The target is the sugar-specific transcriptional regulator TrmB from unclassified Halobacteriales, possibly a single domain of it: MSLGNADLRSDRTRSPAAFLLDEPDACHAYAWLFRHGPATVATYVEAVGQNERQARFAVDRLHAHGLVHETGEGYETEPIHDVVEGVHVTPGVAAVMAVQLENYAVRKLVRRHGALALAQAVKCWPQIQAGTLRSRDVGAVLGIGQHDGVTATNALRAVEEYLAIDPAIEDLPRPEKPAARERGH

The starting nanobody, numbered sequentially along its chain, is: DVQLVESGGGLVQPGGSLRLSCAASGDLFISSIMGWYRQAPGKQRELVATIDNNGKIEYADSVKGRFTISRDNAKNTVYLQMNSLRPEDTAVYYCNAVRRRLFLPPIDYWGQGTLVTVSS

The two are predicted to dock like this:
Amino acid sequence: MSLGNADLRSDRTRSPAAFLLDEPDACHAYAWLFRHGPATVATYVEAVGQNERQARFAVDRLHAHGLVHETGEGYETEPIHDVVEGVHVTPGVAAVMAVQLENYAVRKLVRRHGALALAQAVKCWPQIQAGTLRSRDVGAVLGIGQHDGVTATNALRAVEEYLAIDPAIEDLPRPEKPAARERGH
Amino acid sequence: DVQLVESGGGLVQPGGSLRLSCAASGDLFISSIMGWYRQAPGKQRELVATIDNNGKIEYADSVKGRFTISRDNAKNTVYLQMNSLRPEDTAVYYCNAVRRRLFLPPIDYWGQGTLVTVSS
Repeated sequence: MSLGNADLRSDRTRSPAAFLLDEPDACHAYAWLFRHGPATVATYVEAVGQNERQARFAVDRLHAHGLVHETGEGYETEPIHDVVEGVHVTPGVAAVMAVQLENYAVRKLVRRHGALALAQAVKCWPQIQAGTLRSRDVGAVLGIGQHDGVTATNALRAVEEYLAIDPAIEDLPRPEKPAARERGH
Repeated sequence: DVQLVESGGGLVQPGGSLRLSCAASGDLFISSIMGWYRQAPGKQRELVATIDNNGKIEYADSVKGRFTISRDNAKNTVYLQMNSLRPEDTAVYYCNAVRRRLFLPPIDYWGQGTLVTVSS
């Protein structure tokens, strides 16, 4: 822990992955730039109709965490694939975390089970697309109950175009089913 | 299609009170910032008040302390309680819903309006 009256915020910088898990606005900017960049903050604001000051703050924080860099054509993402407490954080995870900004049920899921529970849903996506995992069974796989499993599945579908361009998704470990035995079946 | 249905407008004397109501379809109500705007003759439509689905409220300065916005999620209805009405509050009052979209600009939905007249 640093001492004195210097900027204490800089001394407590989270890893880029941990930062994303806690920051849906940054996740939104990162996911958009990952798919559509390089781009300026102004182009991002225009495209999504967001408040310019909030958008610039989000991009500045991404830059401070090394998640984007400036080019002559605007900001370009740095690819991320990292592990936080056993959960893989990838560009597709950022897209899913951003769903909290417009979906109350997803925000409540994160309040109940934590950000990592939602982030882990991304590893279910290949099986959902293949038809080998149904939406009603996702909750058992993630240990969050059937209702929240459907909510997580809907969050994945809302950002499927962003999941489609995430090169890491096919290499994620396949989900396990820890909660099914605890329910007495 | 989305529908917003306002009610509660009318003629009232200065100092009086009115309560406006706006019923919205359930899908729109849950996902939107709800609000009231007003337009006096020959003037631009202006914000009166907004309330989001978490209960965060914003008022125009001209109505603070006199108007109260609230929402009833069970009835998918937003209200504007207007107290201490003044002649300058005379306007058509419009219900508004702003539907956020994740990676696209939000969409505004508008009701047909309800007339409020404040005169002696």

Every structure and binding outcome here is predicted; none has been measured.

The first variant combines Asn53→Ser in the binder's CDR2 with Phe103→Leu in CDR3. Asn53 has no steady target contact, while Phe103 rests against the target's His28, Ala31, Trp32 and Tyr162. The predicted verdict is destabilizing, and the starting design remains the incumbent, the best so far. The variant cannot be placed reliably; losing the aromatic ring may matter, but neither substitution is isolated.

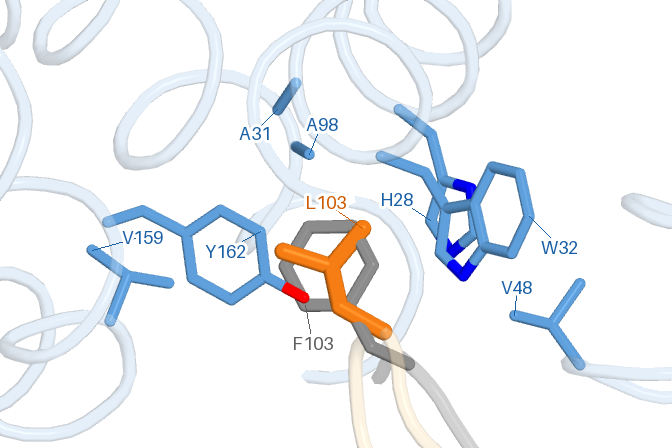
Phe103→Leu near the target's His28, Trp32 and Tyr162, with the old side chain gray, the new one orange and target residues blue. Only one of the repeated predictions is pictured each time, with dashes for its possible hydrogen bonds; the discussion ignores those that don't recur across predictions.

Pro105→Leu replaces a CDR3 residue lying against the target's Ala47 and Val48. The complex is predicted to form less readily, and no dependable pose emerges. Proline restricts the backbone, so it may hold the loop in a shape that leucine cannot maintain.

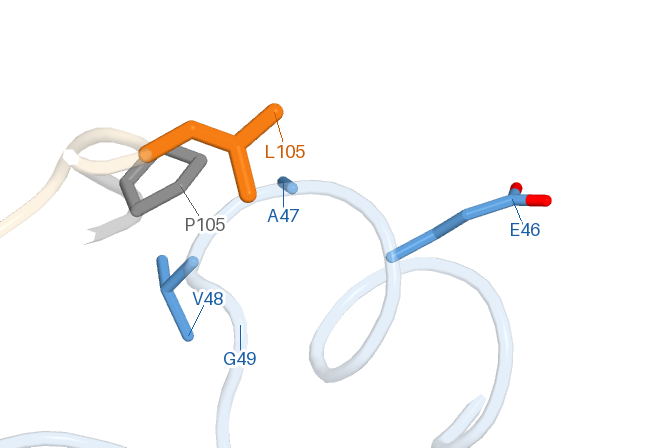
Pro105→Leu beside the target's Ala47 and Val48.

Phe103→Trp and Pro105→Gly together alter the residues touching the target's His28, Ala31, Trp32 and Tyr162, and its Ala47 and Val48, respectively. The binder is predicted to bind more loosely, and its placement is uncertain. Either the larger ring or a more flexible loop could be responsible.

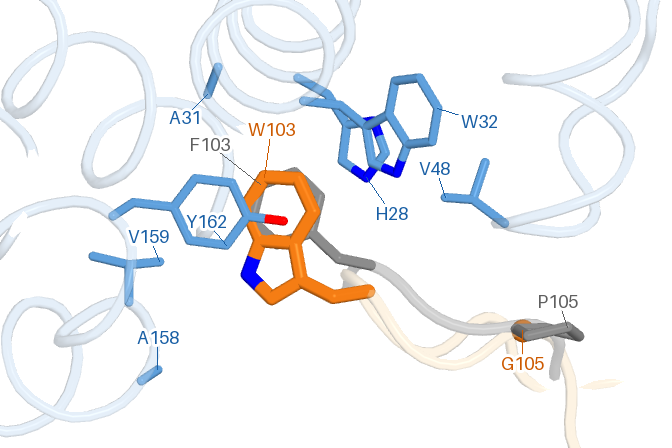
Phe103→Trp and Pro105→Gly, with the target's His28, Trp32, Val48 and Tyr162.

Here Leu102→Phe is examined. This CDR3 leucine contacts the target's His28, Ala98, Val99 and Glu102, and its backbone hydrogen-bonds to His28. Predicted binding is diminished, with no convincing pose. A broad, rigid ring may fit this site less well than an aliphatic chain.

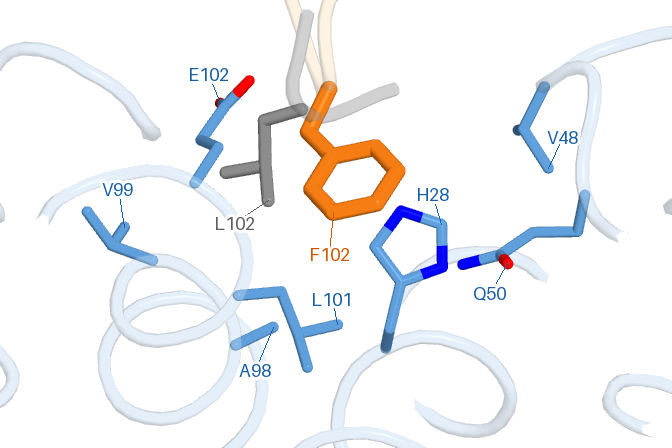
Leu102→Phe among the target's His28, Ala98, Val99 and Glu102.

Phe103→Glu with Pro105→Ser puts polar groups where the binder meets the target's aromatic cluster around Trp32 and the Ala47–Val48 patch. The computed verdict is destabilizing, and the binding mode is unresolved. Burying a carboxylate would plausibly be costly, though losing the proline could also account for the result.

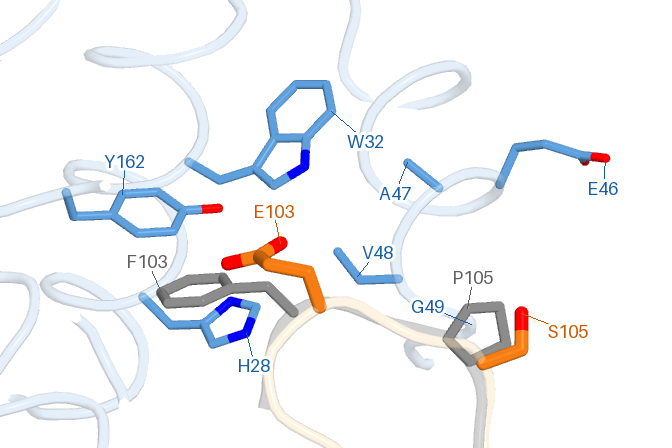
Phe103→Glu and Pro105→Ser overlaid on the incumbent's pose, near the target's His28, Trp32, Ala47 and Val48.

Leu104→Trp enlarges a CDR3 residue that only grazes the target's Ala47 and Val48. The modelled complex forms less readily and has no reliable arrangement. The leucine's sparse contacts do not explain this; tryptophan may disturb the loop itself.

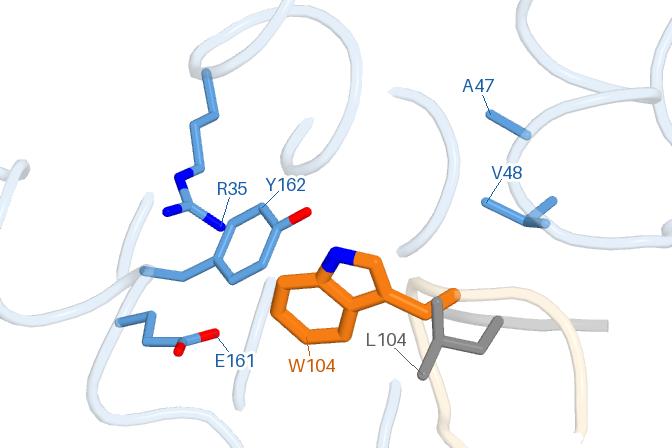
Leu104→Trp near the target's Ala47 and Val48.

Leu102→Lys brings a positive charge to the position touching the target's His28, Ala98, Val99 and Glu102. The binder is expected to bind more loosely, and cannot be positioned with confidence. Despite the nearby glutamate, the site may be too nonpolar to repay stripping water from a lysine.

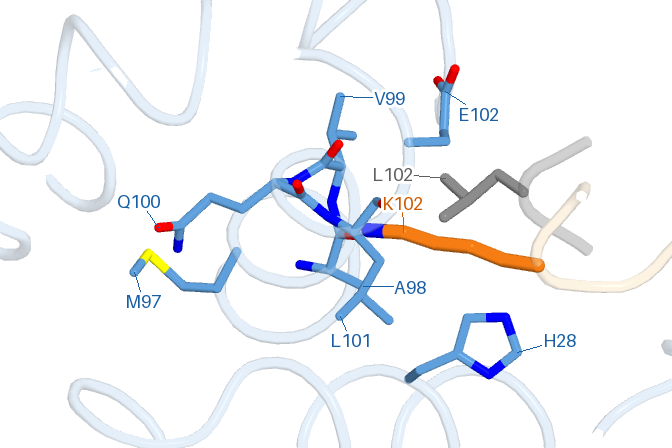
Leu102→Lys overlaid on the incumbent's pose, near the target's His28, Ala98, Val99 and Glu102.

Here Asn54→Glu is examined, at a CDR2 position that just brushes the target's Tyr104 and Arg107. Predicted binding is enhanced, and this variant becomes the incumbent. Glu54 lies against Tyr104 and forms a salt bridge with Arg107. Its extra length and negative charge probably turn a marginal contact into a useful one.

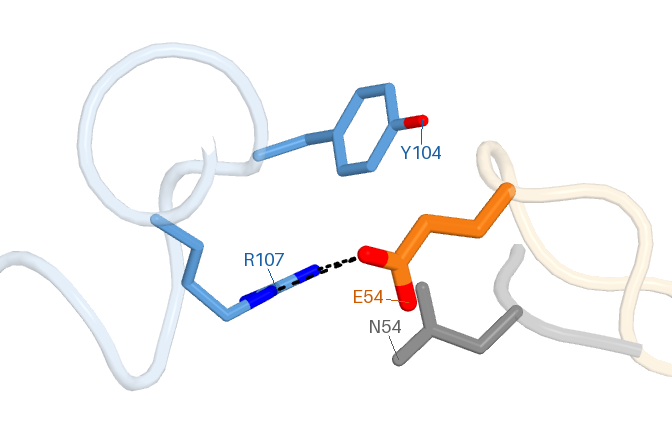
Asn54→Glu with the target's Tyr104 and Arg107.

Leu102→Lys is now made alongside Glu54. In this incumbent, the leucine keeps its earlier contacts and its backbone hydrogen-bonds to both His28 and Glu102 of the target. The predicted verdict is strongly destabilizing, again without a trustworthy pose. The CDR2 salt bridge apparently cannot offset a charge at this site.

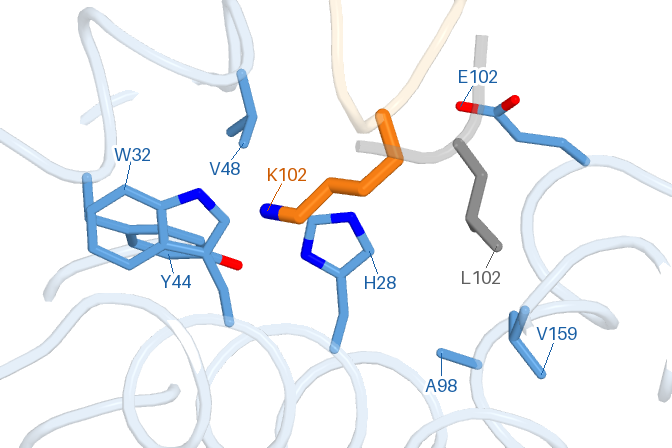
Leu102→Lys overlaid on the incumbent's pose, near the target's His28, Ala98, Glu102 and Val159.

Pro105→Trp places a large ring where proline meets the target's Ala47 and Val48. The complex is predicted to form much less readily, and no clear pose results. As with leucine, added hydrophobic bulk seems a poor exchange for proline's compact, constrained shape.

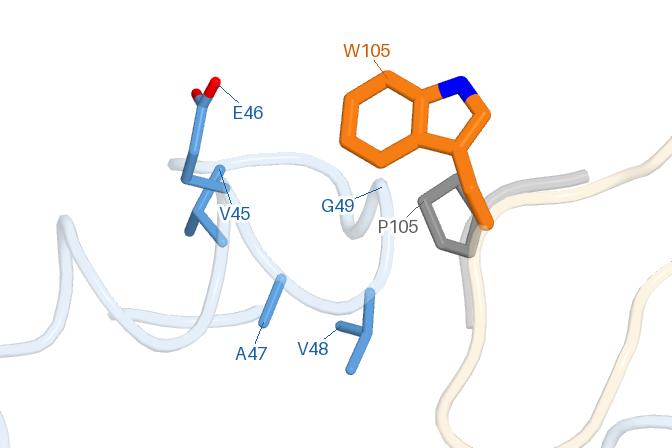
Pro105→Trp beside the target's Ala47 and Val48.

The next variant pairs Ser31→Asn in CDR1 with Leu102→Ile. Ser31 has no steady target contact; Leu102 touches the target's His28, Ala98, Val99 and Glu102. The binder is predicted to bind more tightly, and both substitutions pass into the new incumbent.

Asn31 hydrogen-bonds to the backbone of the target's Tyr104. Ile102 gives up the His28 contact and both backbone hydrogen bonds, but reaches the target's Ala158 and Val159. Elsewhere, the binder's Ile30 meets Tyr104 as Glu54 leaves it, Asn53 hydrogen-bonds to the target's Arg107, and Glu54 gains a salt bridge to its Arg111. The interface seems to settle differently, and neither substitution can take sole credit.

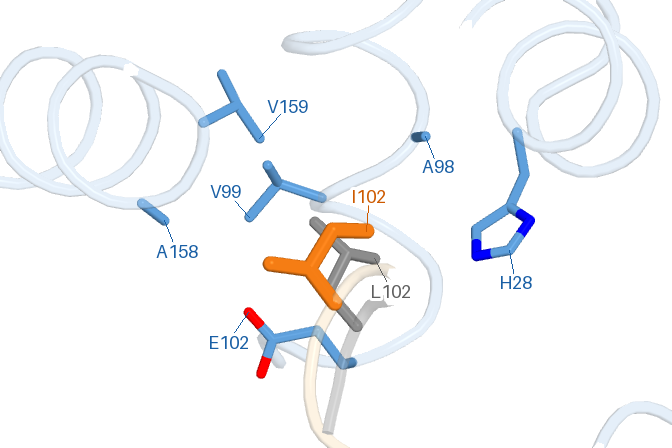
Leu102→Ile among the target's Ala98, Val99, Ala158 and Val159.

Here Arg100→Tyr and Phe103→Gln are examined together. Arg100, in CDR3, lies against the target's Leu101 and Glu102 and hydrogen-bonds to the Leu101 backbone. Phe103 now touches the target's Ala95 and Val159 as well as its original partners. Predicted binding is greatly diminished, with no credible pose. Losing either the arginine's hydrogen bond or the phenyl ring's packing could explain it.

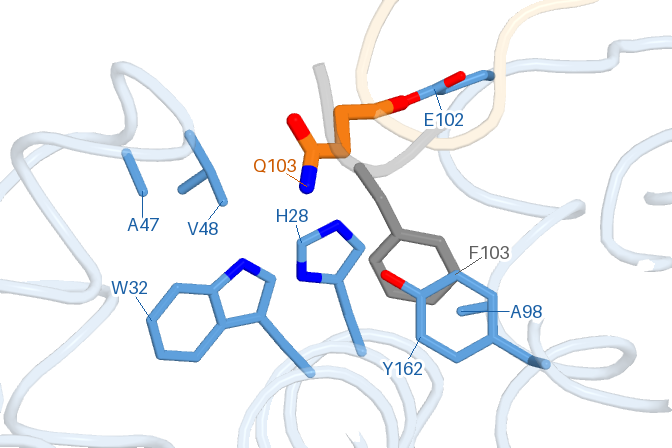
Phe103→Gln near the target's His28, Trp32 and Tyr162.

Leu104→Phe changes the residue skimming the target's Ala47 and Val48. The computed verdict is destabilizing. The ring makes no more contact than leucine does, and the binder's Ile102 loses touch with the target's Val99. A small shift of the loop is possible, but the contacts offer little explanation.

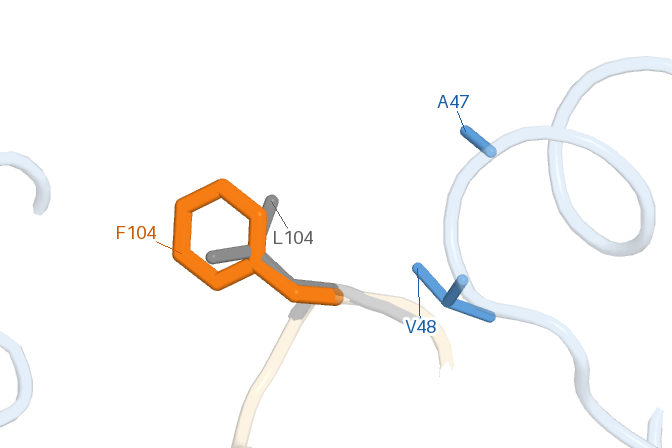
Leu104→Phe near the target's Ala47 and Val48.

Arg100→Ser with Leu104→Ile shortens the side chain touching the target's Leu101 and Glu102 and reshapes the one grazing Ala47 and Val48. The modelled complex forms less readily. Ser100 keeps only the Glu102 contact, Ile104 stays peripheral, and Ile102 again loses the target's Val99. The missing hydrogen bond to Leu101 is a plausible cost, though it is not tested alone.

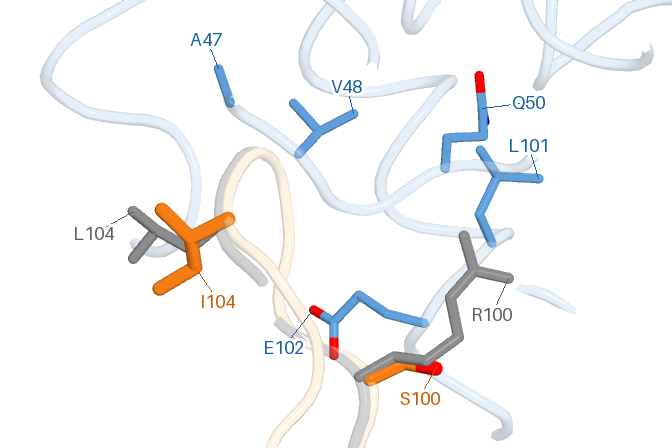
Arg100→Ser and Leu104→Ile, with the target's Ala47, Val48, Leu101 and Glu102.

Asn53→Arg accompanies Leu104→Val. Asn53 now rests on the target's Tyr104 and hydrogen-bonds to Arg107, while the binder's Leu104 skims Ala47 and Val48. The binder is expected to bind more loosely. Arg53 keeps the Tyr104 contact but not the hydrogen bond, and Val104 remains marginal. The binder's Glu54 loses its bridge to Arg111, and Ile102 its contact with Val99. Repulsion from the target's arginines is plausible, although the valine may contribute.

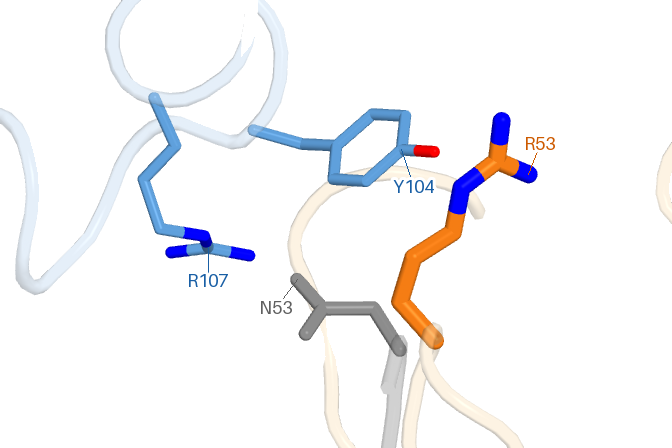
Asn53→Arg with the target's Tyr104 and Arg107.

Here Phe103→Tyr is examined, adding one hydroxyl to the ring surrounded by the target's His28, Ala31, Trp32, Ala95, Val159 and Tyr162. Predicted binding is sharply diminished, and the pose becomes uncertain. This lone substitution suggests a snug pocket with no room or partner for the hydroxyl.

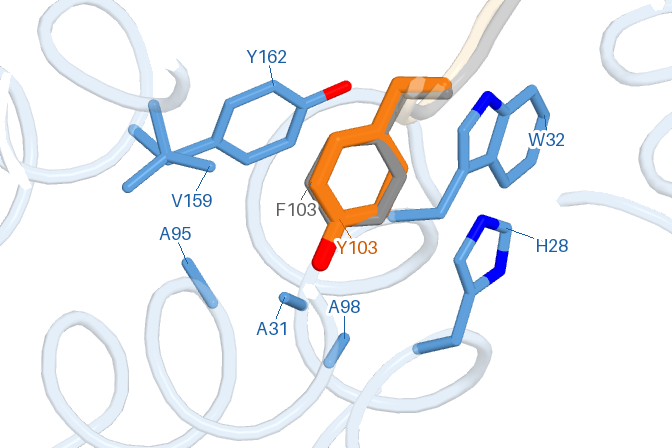
Phe103→Tyr among the target's His28, Ala31, Trp32, Ala95, Val159 and Tyr162.

Asn53→Asp gives a negative charge to the residue touching the target's Tyr104 and hydrogen-bonding to Arg107. The predicted verdict is stabilizing, making this variant the incumbent. Asp53 leaves Tyr104 and forms a salt bridge with Arg107, while Glu54 settles against both. Charge complementarity probably outweighs two apparent costs: the binder's Arg100 now sits near the like-charged Arg107, and Ile102 no longer touches the target's Glu102.

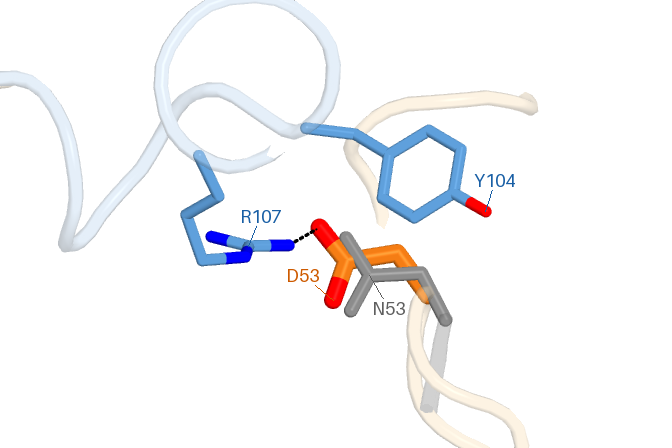
Asn53→Asp with the target's Tyr104 and Arg107.

Ile102→Arg replaces a side chain now nestled against the target's Ala98, Ala158 and Val159. The complex is predicted to form far less readily. Arg102 gains a salt bridge to the target's Glu102 and a hydrogen bond to the Ala158 backbone, and the binder's Phe103 backbone bonds to His28. However, both binder residues lose Val159, Arg102 lacks the Ala98 contact, and Glu54 no longer nestles against Tyr104 and Arg107. New polar bonds apparently cannot repay the lost packing.

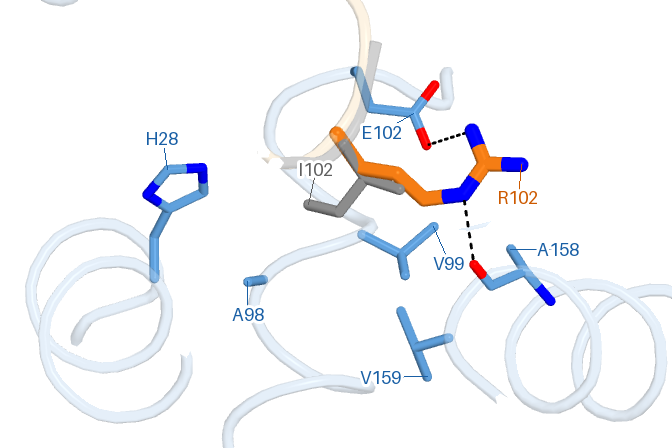
Ile102→Arg among the target's Ala98, Glu102, Ala158 and Val159.

The best design overall carries Ser31→Asn, Asn53→Asp, Asn54→Glu and Leu102→Ile. It is predicted to bind far better than the starting nanobody, with moderate confidence in the modelled interface.

Its sequence is: DVQLVESGGGLVQPGGSLRLSCAASGDLFINSIMGWYRQAPGKQRELVATIDDEGKIEYADSVKGRFTISRDNAKNTVYLQMNSLRPEDTAVYYCNAVRRRIFLPPIDYWGQGTLVTVSS

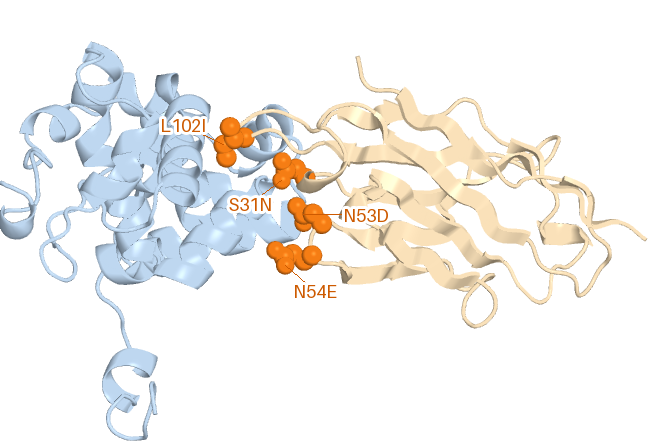
The final complex, with the target pale blue, the binder pale orange and side chains that differ from the start as orange spheres.

The predictions favor a nonpolar CDR3 anchor supported by an acidic CDR2. Binder position 103 prefers phenylalanine in the target's pocket around His28, Trp32 and Tyr162, where even tyrosine fares badly. Position 102 suits a branched aliphatic residue facing the target's Ala98, Ala158 and Val159; phenylalanine, lysine and arginine are disfavored. Proline is the choice at 105, against the target's Ala47 and Val48. Leu104 contributes little contact, yet no variant replacing it improves, and aromatic rings there are best avoided.

At binder positions 53 and 54, the predictions favor aspartate and glutamate facing the target's Arg107, with Glu54 also reaching Arg111. The binder's Ile30 and Asn31 engage the target's Tyr104, and Arg100 bonds to the backbone of its Leu101. Both Asn31 and Arg100 look worth keeping, though neither position is changed in isolation. Above all, the models discourage trading the nonpolar packing at binder positions 102 and 103 for charges or hydrogen bonds.